User: The target is an RNA-binding protein from Porphyromonas.

Target sequence: MQKRYPEKIGTVLKEWLEKEADFAEGVYQDKALQLFRKKMAPIAGHIKESSCRHNTLYVRMRSSAMAQMLRENKEQIMQSINEDLNYIAIEDIRIFN

Starting antibody Fv, numbered sequentially along each chain: VH: EVQLVESGGGLVQPGGSLRLSCAASGYTISDYAMNWVRQAPGKGLEWVGMILLDNGIIRYNQKFKDRFTISVDKSKNTLYLQMNSLRAEDTAVYYCARALGKGIRNPFLYWGQGTLVTVSS VL: DIQMTQSPSSLSASVGDRVTITCRASKTVYRSLAWYQQKPGKAPKLLIYSASSLQSGVPSRFSGSGSGTDFTLTISSLQPEDFATYYCQQRRGKAFTFGQGTKVEIK

In silico complex, binder last:
Amino acid sequence: MQKRYPEKIGTVLKEWLEKEADFAEGVYQDKALQLFRKKMAPIAGHIKESSCRHNTLYVRMRSSAMAQMLRENKEQIMQSINEDLNYIAIEDIRIFN
Amino acid sequence: EVQLVESGGGLVQPGGSLRLSCAASGYTISDYAMNWVRQAPGKGLEWVGMILLDNGIIRYNQKFKDRFTISVDKSKNTLYLQMNSLRAEDTAVYYCARALGKGIRNPFLYWGQGTLVTVSS
Amino acid sequence: DIQMTQSPSSLSASVGDRVTITCRASKTVYRSLAWYQQKPGKAPKLLIYSASSLQSGVPSRFSGSGSGTDFTLTISSLQPEDFATYYCQQRRGKAFTFGQGTKVEIK
């Protein structure tokens, strides 16, 4: 049996549905962060900390050389993560050392 | 192969109603955010609204929320735009578009050819 | 709603020229910004997403840059098939608003 959504949504329901979308974004950003950490496991010793907010990975590196290598590959890393998720969760990587 | 085909456009008088259809093929319509975008003759693109059925998410451009309703019929793999209380300013080509991925904020990768709505006395 | 202002509204250029189009958001959109190309009578085509990510199949002469409120689309060497109208779109706000468009015409 196919489900049908209502043809019209009241204001309260619309607000609730918008909150559910924002929650899903947060879940996918957390998944992206974990996937980043998994993909970077071979160089985990060079990563001091990492976090994600506003679709941006923030990564602090222990060495300038590794930071620069990560910067040079950030587009490929973002694409790999987003493709695995089938969801554009990461739109930038900001790298500090 | 993903394809989107709009239909249901035509001539309607001010105050009238019209329902547009967007038949989707090559994927399950409820799995992705589906969008309506319109373009008045000689003008730019204007986002109308979106639905992501499986997540229960619907959003409208506030300009249209009182007159336009977006819905999906899963059994027909078809997106609808019900337009009521039409005005001359609603004259436009109406496109349906599917997002690149499953997120509501993903860009619009697949587009239909558009269907023309003309609101005139 | 987040307003998107494109400039210029139109420009004339020759084949081989470097073309730059700008887009400004009224509030930060971080990097949630896409660029589309549209030719007359056709649906828009996605070029760039996430400010700088090139969509598959789009020629490498197209590039995007920027973050926050200021964004740029660049065509490094304009080709005959690039004469079209270009739109930016933000995807951070509740409504996914477009810029007004920039028409690129042959000189």
């Amino acid at each position: 049996m196919q489900k049908r959504y209502p043809e019209k949504i009241g204001t309260v329901l619309k607000e609730w549905l918008e909150k559910e979308a924002d929650f899903a974004e947060g879940v996918y950003q957390d998944k992206a962060l974990q996937l980043f950490r998994k993909k970077m496991a071979p160089i985990a010793g060079h990563i001091k900390e990492s976090s994600c907010r506003h679709n941006t990975l923030y990564v602090r590196m222990r060495s300038s050389a590794m930071a620069q290598m990560l910067r040079e590959n950030k587009e490929q890393i973002m694409q790999s993560i987003n493709e695995d998720l089938n969801y554009i969760a990461i739109e930038d990587i900001r790298i500090f050392n | 192969e993903v394809q989107l085909v709009e239909s249901g456009g035509g001539l309607v008088q001010p105050g009238g109603s019209l329902r547009l259809s967007c038949a989707a093929s090559g994927y399950t319509i409820s799995d992705y955010a589906m969008n309506w975008v319109r373009q008045a003759p000689g003008k730019g693109l204007e986002w109308v609204g979106m639905i992501l059925l499986d997540n229960g998410i619907i959003r409208y451009n506030q300009k249209f929320k009182d007159r336009f309703t977006i819905s999906v019929d899963k059994s027909k793999n078809t997106l609808y735009l019900q337009m009521n209380s039409l005005r001359a300013e609603d004259t436009a080509v109406y496109y349906c578009a599917r997002a690149l991925g499953k997120g509501i904020r993903n860009p619009f990768l697949y587009w239909g050819q558009g269907t023309l709505v003309t609101v005139s006395s | 709603d987040i307003q998107m202002t494109q400039s210029p509204s139109s420009l004339s250029a020759s084949v081989g020229d470097r073309v730059t189009i700008t887009c400004r958001a009224s509030k930060t959109v971080y990097r949630s910004l896409a660029w589309y190309q549209q030719k007359p009578g056709k649906a828009p085509k996605l070029l760039i997403y996430s400010a700088s990510s090139l969509q598959s199949g789009v020629p490498s002469r197209f590039s995007g840059s920027g973050s926050g409120t200021d964004f740029t689309l660049t065509i490094s060497s304009l080709q005959p098939e690039d004469f079209a109208t270009y739109y930016c779109q933000q995807r951070r706000g509740k409504a996914f608003t477009f810029g007004q468009g920039t028409k690129v015409e042959i000189k």

Reply: Every structure and every effect on binding here is predicted by computation, not measured.

User: What does light-chain R31I/S50G do?

Reply: Computed binding goes down sharply. In the starting design, light-chain Arg31 hydrogen-bonds to the backbone of target Glu91 and rests against target Glu91 and Asp92, while light-chain Ser50 also hydrogen-bonds to that glutamate. Neither isoleucine nor glycine offers a side-chain donor, which may explain the loss, but the mutant cannot be placed reliably on the target.

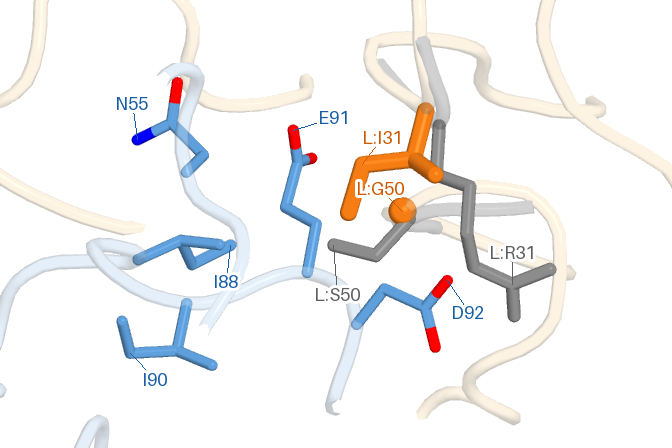
Light-chain R31I/S50G is overlaid on the earlier pose near target Glu91 and Asp92, with old side chains gray, new ones orange and target residues blue. Throughout, dashed lines are the polar contacts of just the one model drawn; the text follows the consensus of the predictions, so the two can differ.

User: What about light-chain S32F/S53K?

Reply: Computed binding again goes far down, and no dependable pose emerges. Light-chain Ser32 ordinarily hydrogen-bonds to target Glu91, and light-chain Ser53 grazes target Glu75. A phenyl ring would remove a donor and might crowd the site, though the two mutations cannot be judged separately.

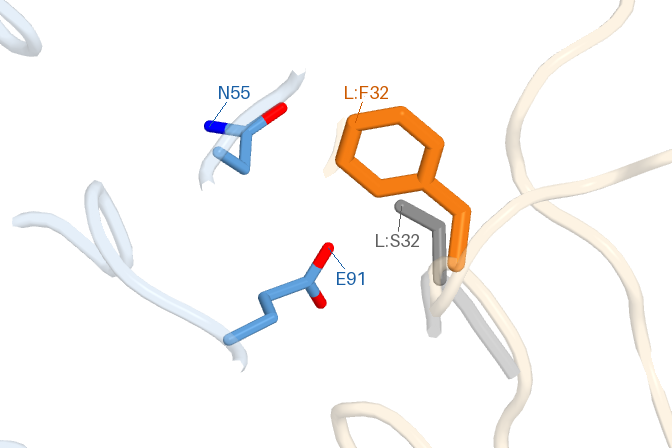
Light-chain S32F is overlaid on the earlier pose beside target Asn55 and Glu91.

User: How does heavy-chain G103D/N106R fare?

Reply: It sends computed binding steeply down, so the starting design remains the running best. There, heavy-chain Gly103 brushes target Tyr87 and heavy-chain Asn106 lies against target Ile88. Two larger, charged residues may suit this hydrophobic patch poorly, but the mutant's placement is too uncertain to tell.

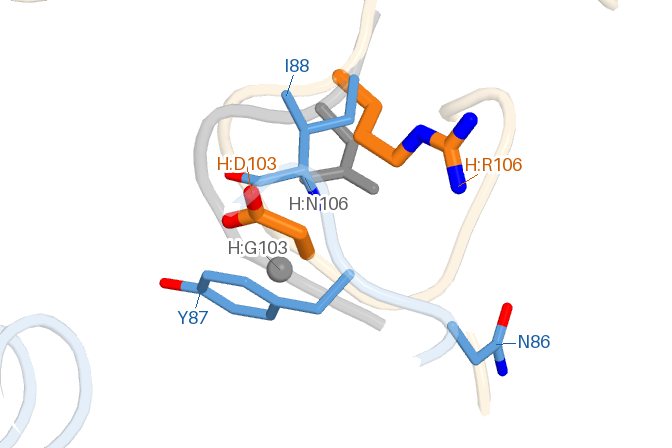
Heavy-chain G103D/N106R appears with target Asn86, Tyr87 and Ile88.

User: And light-chain Y30R/G93S?

Reply: Computed binding goes up, and this mutant becomes the running best. Light-chain Arg30 lies against target His54 as the tyrosine does, and adds a hydrogen bond to it. Light-chain position 93 makes no lasting contact in either form. Elsewhere, heavy-chain Arg59 gains a salt bridge to target Glu18, and the backbone of light-chain Leu54 bonds to target Gln79. The benefit could come from either mutation or from a small shift of the whole interface.

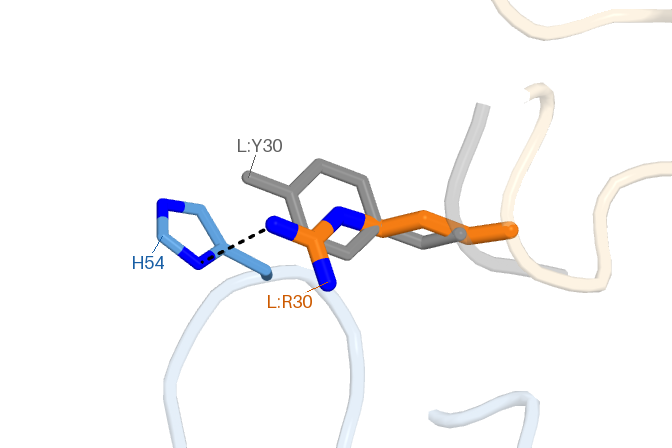
Light-chain Y30R is shown beside target His54.

User: What happens with heavy-chain P107I and light-chain S52Y?

Reply: Computed binding goes down by a wide margin. In the running best, heavy-chain Pro107 sits against target Ile88 and light-chain Ser52 hydrogen-bonds to target Glu75. Removing proline could loosen CDR-H3, and tyrosine may not fit where serine does. Without a trustworthy pose, both remain guesses.

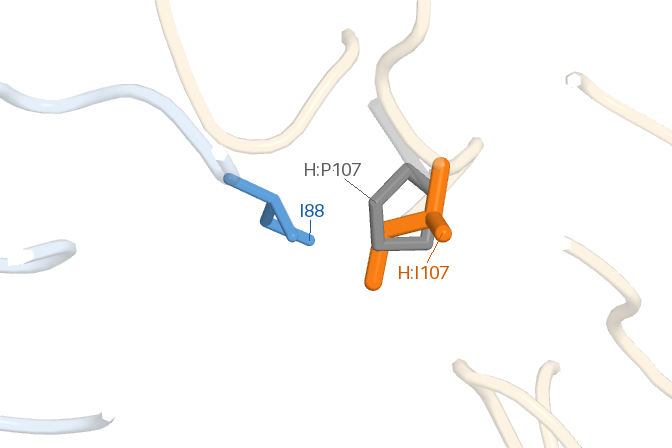
Heavy-chain P107I is drawn with target Ile88.

User: What does heavy-chain G101Y do?

Reply: Computed binding goes up, and the mutation is carried forward. Heavy-chain Gly101 only skims target Asn86, whereas the tyrosine spreads across target Asn82, Glu83, Asn86, Tyr87 and Ile88. The ring probably covers surface that glycine leaves open. Light-chain Ser53 also gains a backbone hydrogen bond to target Glu75. These gains apparently outweigh losing the contact of heavy-chain Asn106 with target Ile88 and the recently acquired hydrogen bonds of light-chain Arg30 and Leu54.

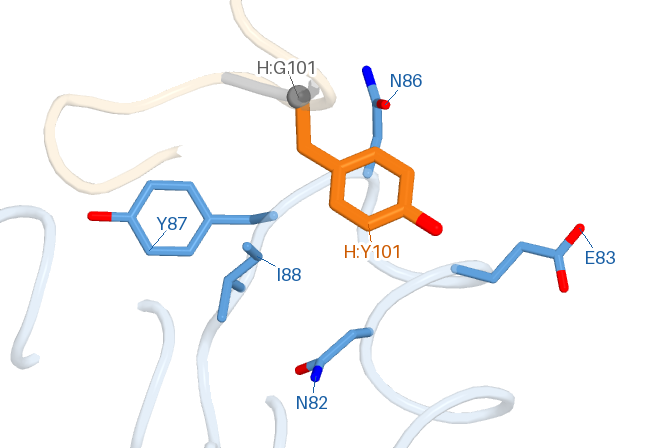
Heavy-chain G101Y appears with target Asn82, Glu83, Asn86, Tyr87 and Ile88.

User: How about light-chain R30Y/R91Y?

Reply: This pair takes computed binding up and becomes the running best. Light-chain position 30 returns to tyrosine and stays against target His54. At light-chain position 91, a salt bridge to target Glu91 gives way to a hydrogen bond plus packing, so a ring bearing a donor may suit this spot better than a charge, although neither mutation is isolated. Heavy-chain Arg105 gains a bond to the backbone of target Ile88, and light-chain Arg31 a salt bridge to target Asp92, while light-chain Tyr49 leaves target Ile88.

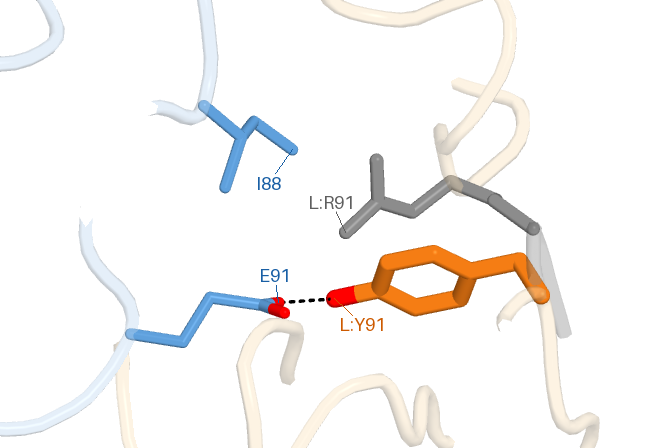
Light-chain R91Y is shown with target Ile88 and Glu91.

User: What comes of heavy-chain I58V?

Reply: Computed binding holds about level, and the mutation is not kept. Heavy-chain Ile58 has only a glancing contact with target Lys14, and the shorter valine has no persistent one. There seems to be little to lose here.

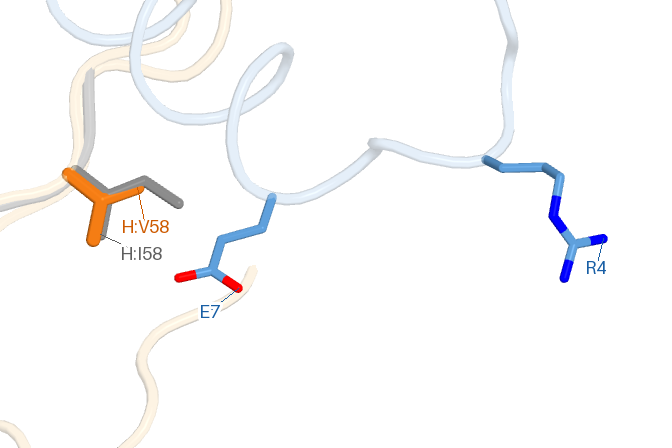
Heavy-chain I58V is drawn with target Arg4 and Glu7.

User: And heavy-chain R105L?

Reply: Computed binding goes down. Heavy-chain Arg105 forms salt bridges with target Glu25 and Glu91 and hydrogen-bonds to the backbone of target Ile88. Leucine merely brushes those residues and target Asn55. Since this mutation comes alone, it suggests that the acidic surroundings call for arginine's charge and donors, which a hydrocarbon side chain cannot supply.

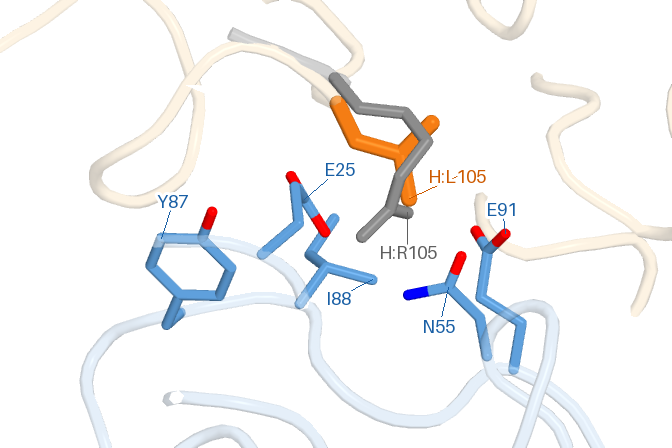
Heavy-chain R105L appears among target Glu25, Asn55, Ile88 and Glu91.

User: What about heavy-chain R59E with light-chain S52R?

Reply: Computed binding goes down heavily. Reversing the charge at heavy-chain position 59 removes the salt bridge to target Glu18 and plausibly repels it. Light-chain Arg52 loses the serine's hydrogen bond to target Glu75 and only grazes target Glu75 and Asp92, so a positive charge near acids does not guarantee a salt bridge. Heavy-chain Ile57 also leaves target Glu18, and heavy-chain Arg105 loses its bonds to target Ile88 and Glu91, though light-chain Leu54 regains its backbone bond to target Gln79. Each mutation's share of the damage is unknown.

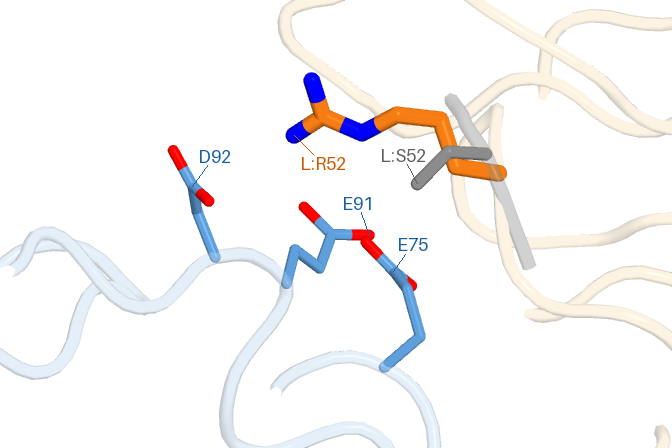
Light-chain S52R is shown with target Glu75, Glu91 and Asp92.

User: How do heavy-chain N55L and light-chain S53T fare together?

Reply: Computed binding is essentially unchanged, so the running best stands. Heavy-chain position 55 lightly touches target Leu17 with either residue, and light-chain Thr53 preserves the serine's hydrogen bond to target Glu75. The salt bridge from light-chain Arg31 to target Asp92 disappears, hinting that it is dispensable.

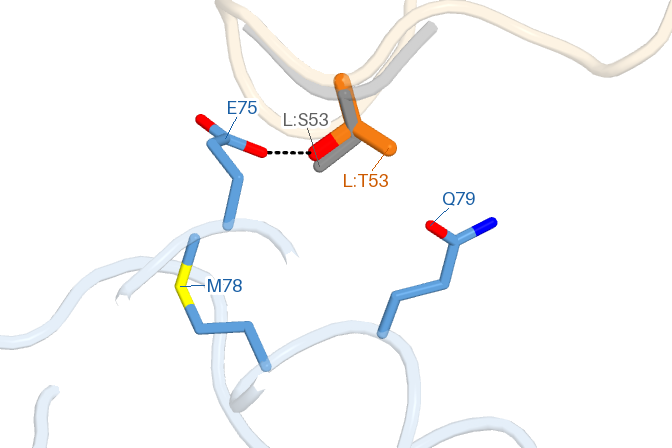
Light-chain S53T is drawn with target Glu75, Met78 and Gln79.

User: What does light-chain S52T/R92T do?

Reply: It brings computed binding down. Light-chain Thr52 keeps the hydrogen bond to target Glu75, but light-chain Thr92 loses the arginine's bond to target Asn55, presumably for lack of reach. Heavy-chain Ile57 also parts from target Leu17 and light-chain Tyr30 from target His54, and light-chain Arg31 loses its salt bridge. The contacts point toward light-chain position 92, without excluding a cost from the other mutation.

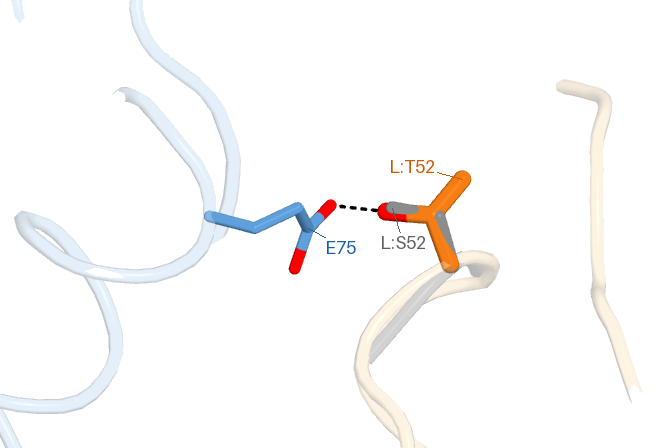
Light-chain S52T appears beside target Glu75.

User: And heavy-chain I58M with light-chain Y91R?

Reply: Computed binding goes down. Heavy-chain Met58 gives up a faint contact with target Lys14. Light-chain Arg91 restores the salt bridge to target Glu91 in place of the tyrosine's hydrogen bond and packing. New contacts from heavy-chain Arg105 to target Asn55 and from light-chain Tyr49 to target Ile88 do not compensate. This fits a preference for light-chain Tyr91, though methionine is not tested alone.

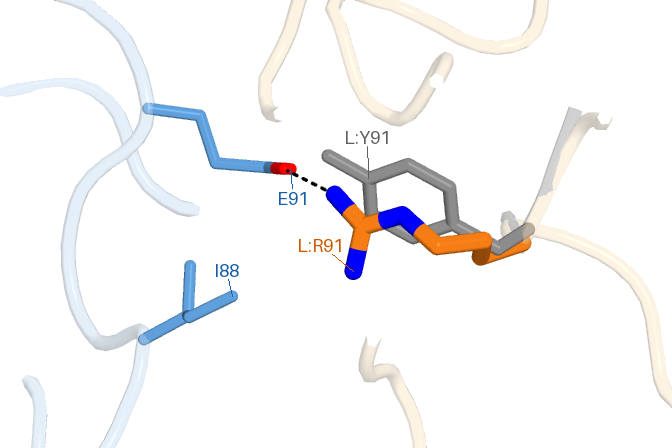
Light-chain Y91R is shown with target Ile88 and Glu91.

User: What happens with light-chain S53A/Y91A?

Reply: With these two alanines, computed binding goes down. Light-chain Ala53 trades a hydrogen bond to target Glu75 for packing against target Gln79, and light-chain Ala91 no longer reaches target Glu91. Light-chain Arg92 picks up a salt bridge to that glutamate, while light-chain Arg31 loses its own to target Asp92. Again a charge pair seems not to replace the ring, but both mutations may contribute.

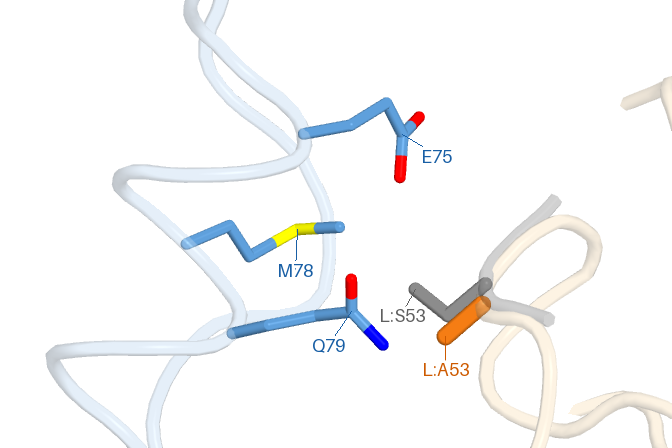
Light-chain S53A is drawn with target Glu75, Met78 and Gln79.

User: What does light-chain S50G do by itself?

Reply: Computed binding goes down. Light-chain Ser50 hydrogen-bonds to target Glu91 and nestles against it, whereas glycine hardly meets it. Light-chain Tyr91 also loses its packing there, and light-chain Arg31 its salt bridge. The small hydroxyl side chain appears both to hold the glutamate and to help organize the neighboring contacts.

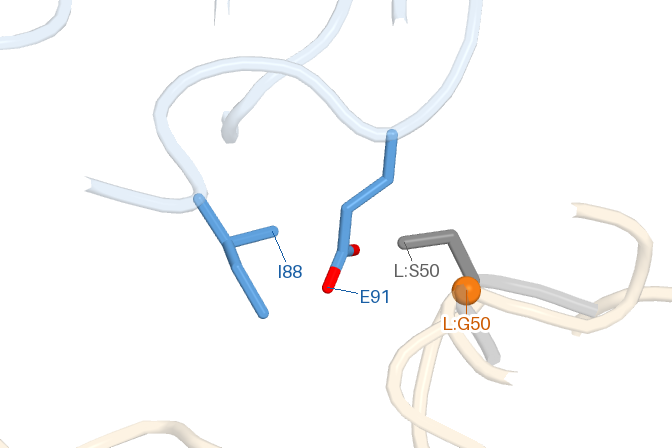
Light-chain S50G appears with target Ile88 and Glu91.

User: And heavy-chain I58L combined with light-chain S50G?

Reply: Computed binding goes down here too. Heavy-chain Leu58 stays as peripheral as isoleucine, skimming target Lys14 and Glu18. The serine's bond to target Glu91 is gone, along with the hydrogen bond and packing of light-chain Tyr91 and the salt bridge of light-chain Arg31. Given its effect alone, S50G is probably enough to explain this.

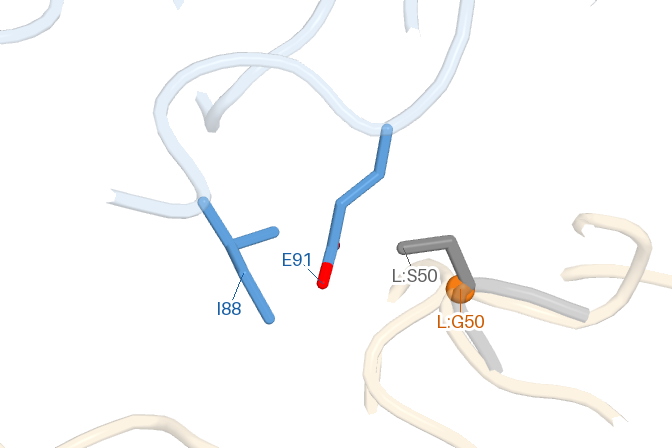
Light-chain S50G from this double mutant is shown with target Ile88 and Glu91.

User: How about light-chain S53L/L54E?

Reply: Computed binding stays about the same, and neither mutation is kept. Light-chain Leu53 replaces the hydrogen bond to target Glu75 with packing against target Glu75 and Gln79. Light-chain Glu54 bonds to target Gln79 through its backbone, where leucine makes only slight contact. The gains and the loss may cancel.

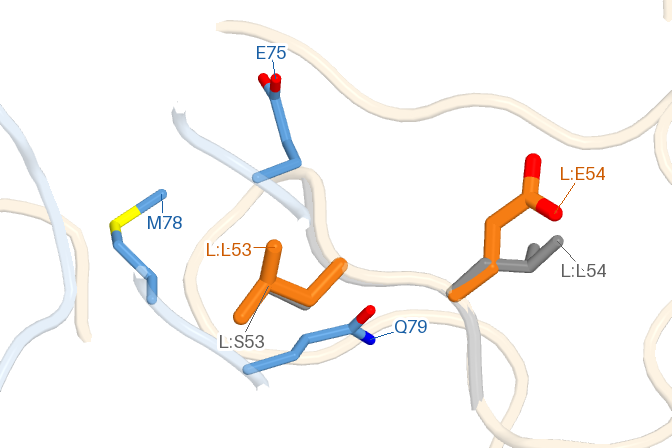
Light-chain S53L/L54E is drawn with target Glu75, Met78 and Gln79.

User: Which design is best overall?

Reply: It is the one carrying heavy-chain G101Y and light-chain R91Y/G93S, with light-chain position 30 back at tyrosine. Its computed binding is far above that of the starting design, and its interface is predicted with confidence.

Its sequence: VH: EVQLVESGGGLVQPGGSLRLSCAASGYTISDYAMNWVRQAPGKGLEWVGMILLDNGIIRYNQKFKDRFTISVDKSKNTLYLQMNSLRAEDTAVYYCARALYKGIRNPFLYWGQGTLVTVSS VL: DIQMTQSPSSLSASVGDRVTITCRASKTVYRSLAWYQQKPGKAPKLLIYSASSLQSGVPSRFSGSGSGTDFTLTISSLQPEDFATYYCQQYRSKAFTFGQGTKVEIK

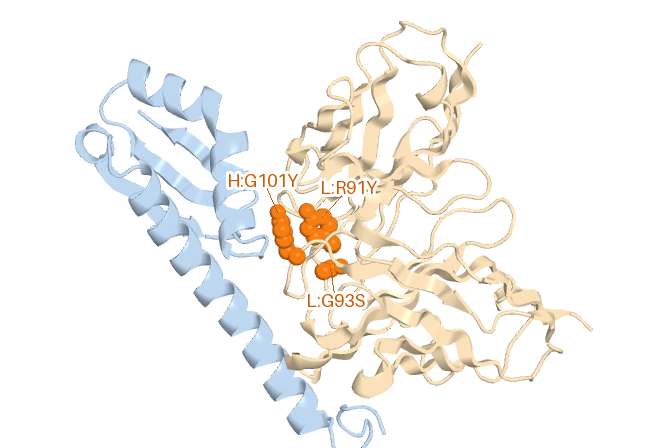
The whole final complex shows the target in pale blue and the binder in pale orange, with side chains that differ from the start as orange spheres.

User: What does this target want from a binder?

Reply: The predictions favor surrounding target Glu91 with hydrogen-bond donors: small hydroxyls at light-chain Ser32 and Ser50, a hydroxyl-bearing ring at light-chain Tyr91, and light-chain Arg31 reaching its backbone. They also favor a broad aromatic side chain at heavy-chain Tyr101 over the target stretch from Asn82 to Ile88, with heavy-chain Pro107 against target Ile88. Arginines at heavy-chain positions 105 and 59 meet the target's acids, the first pairing with Glu25 and Glu91 and the second with Glu18. Light-chain Ser52 and Arg92 add hydrogen bonds to target Glu75 and Asn55, respectively.

Single mutations support heavy-chain Tyr101, heavy-chain Arg105 and light-chain Ser50, while the rest is inferred from paired mutations and modelled contacts. Heavy-chain positions 55 and 58 and light-chain positions 53 and 54 tolerate some change. The predictions argue against stripping donors from around target Glu91, removing or reversing the contacting arginines' charge and, less certainly, putting bulky residues at light-chain positions 32 and 52 or disturbing CDR-H3 at heavy-chain positions 103, 106 and 107.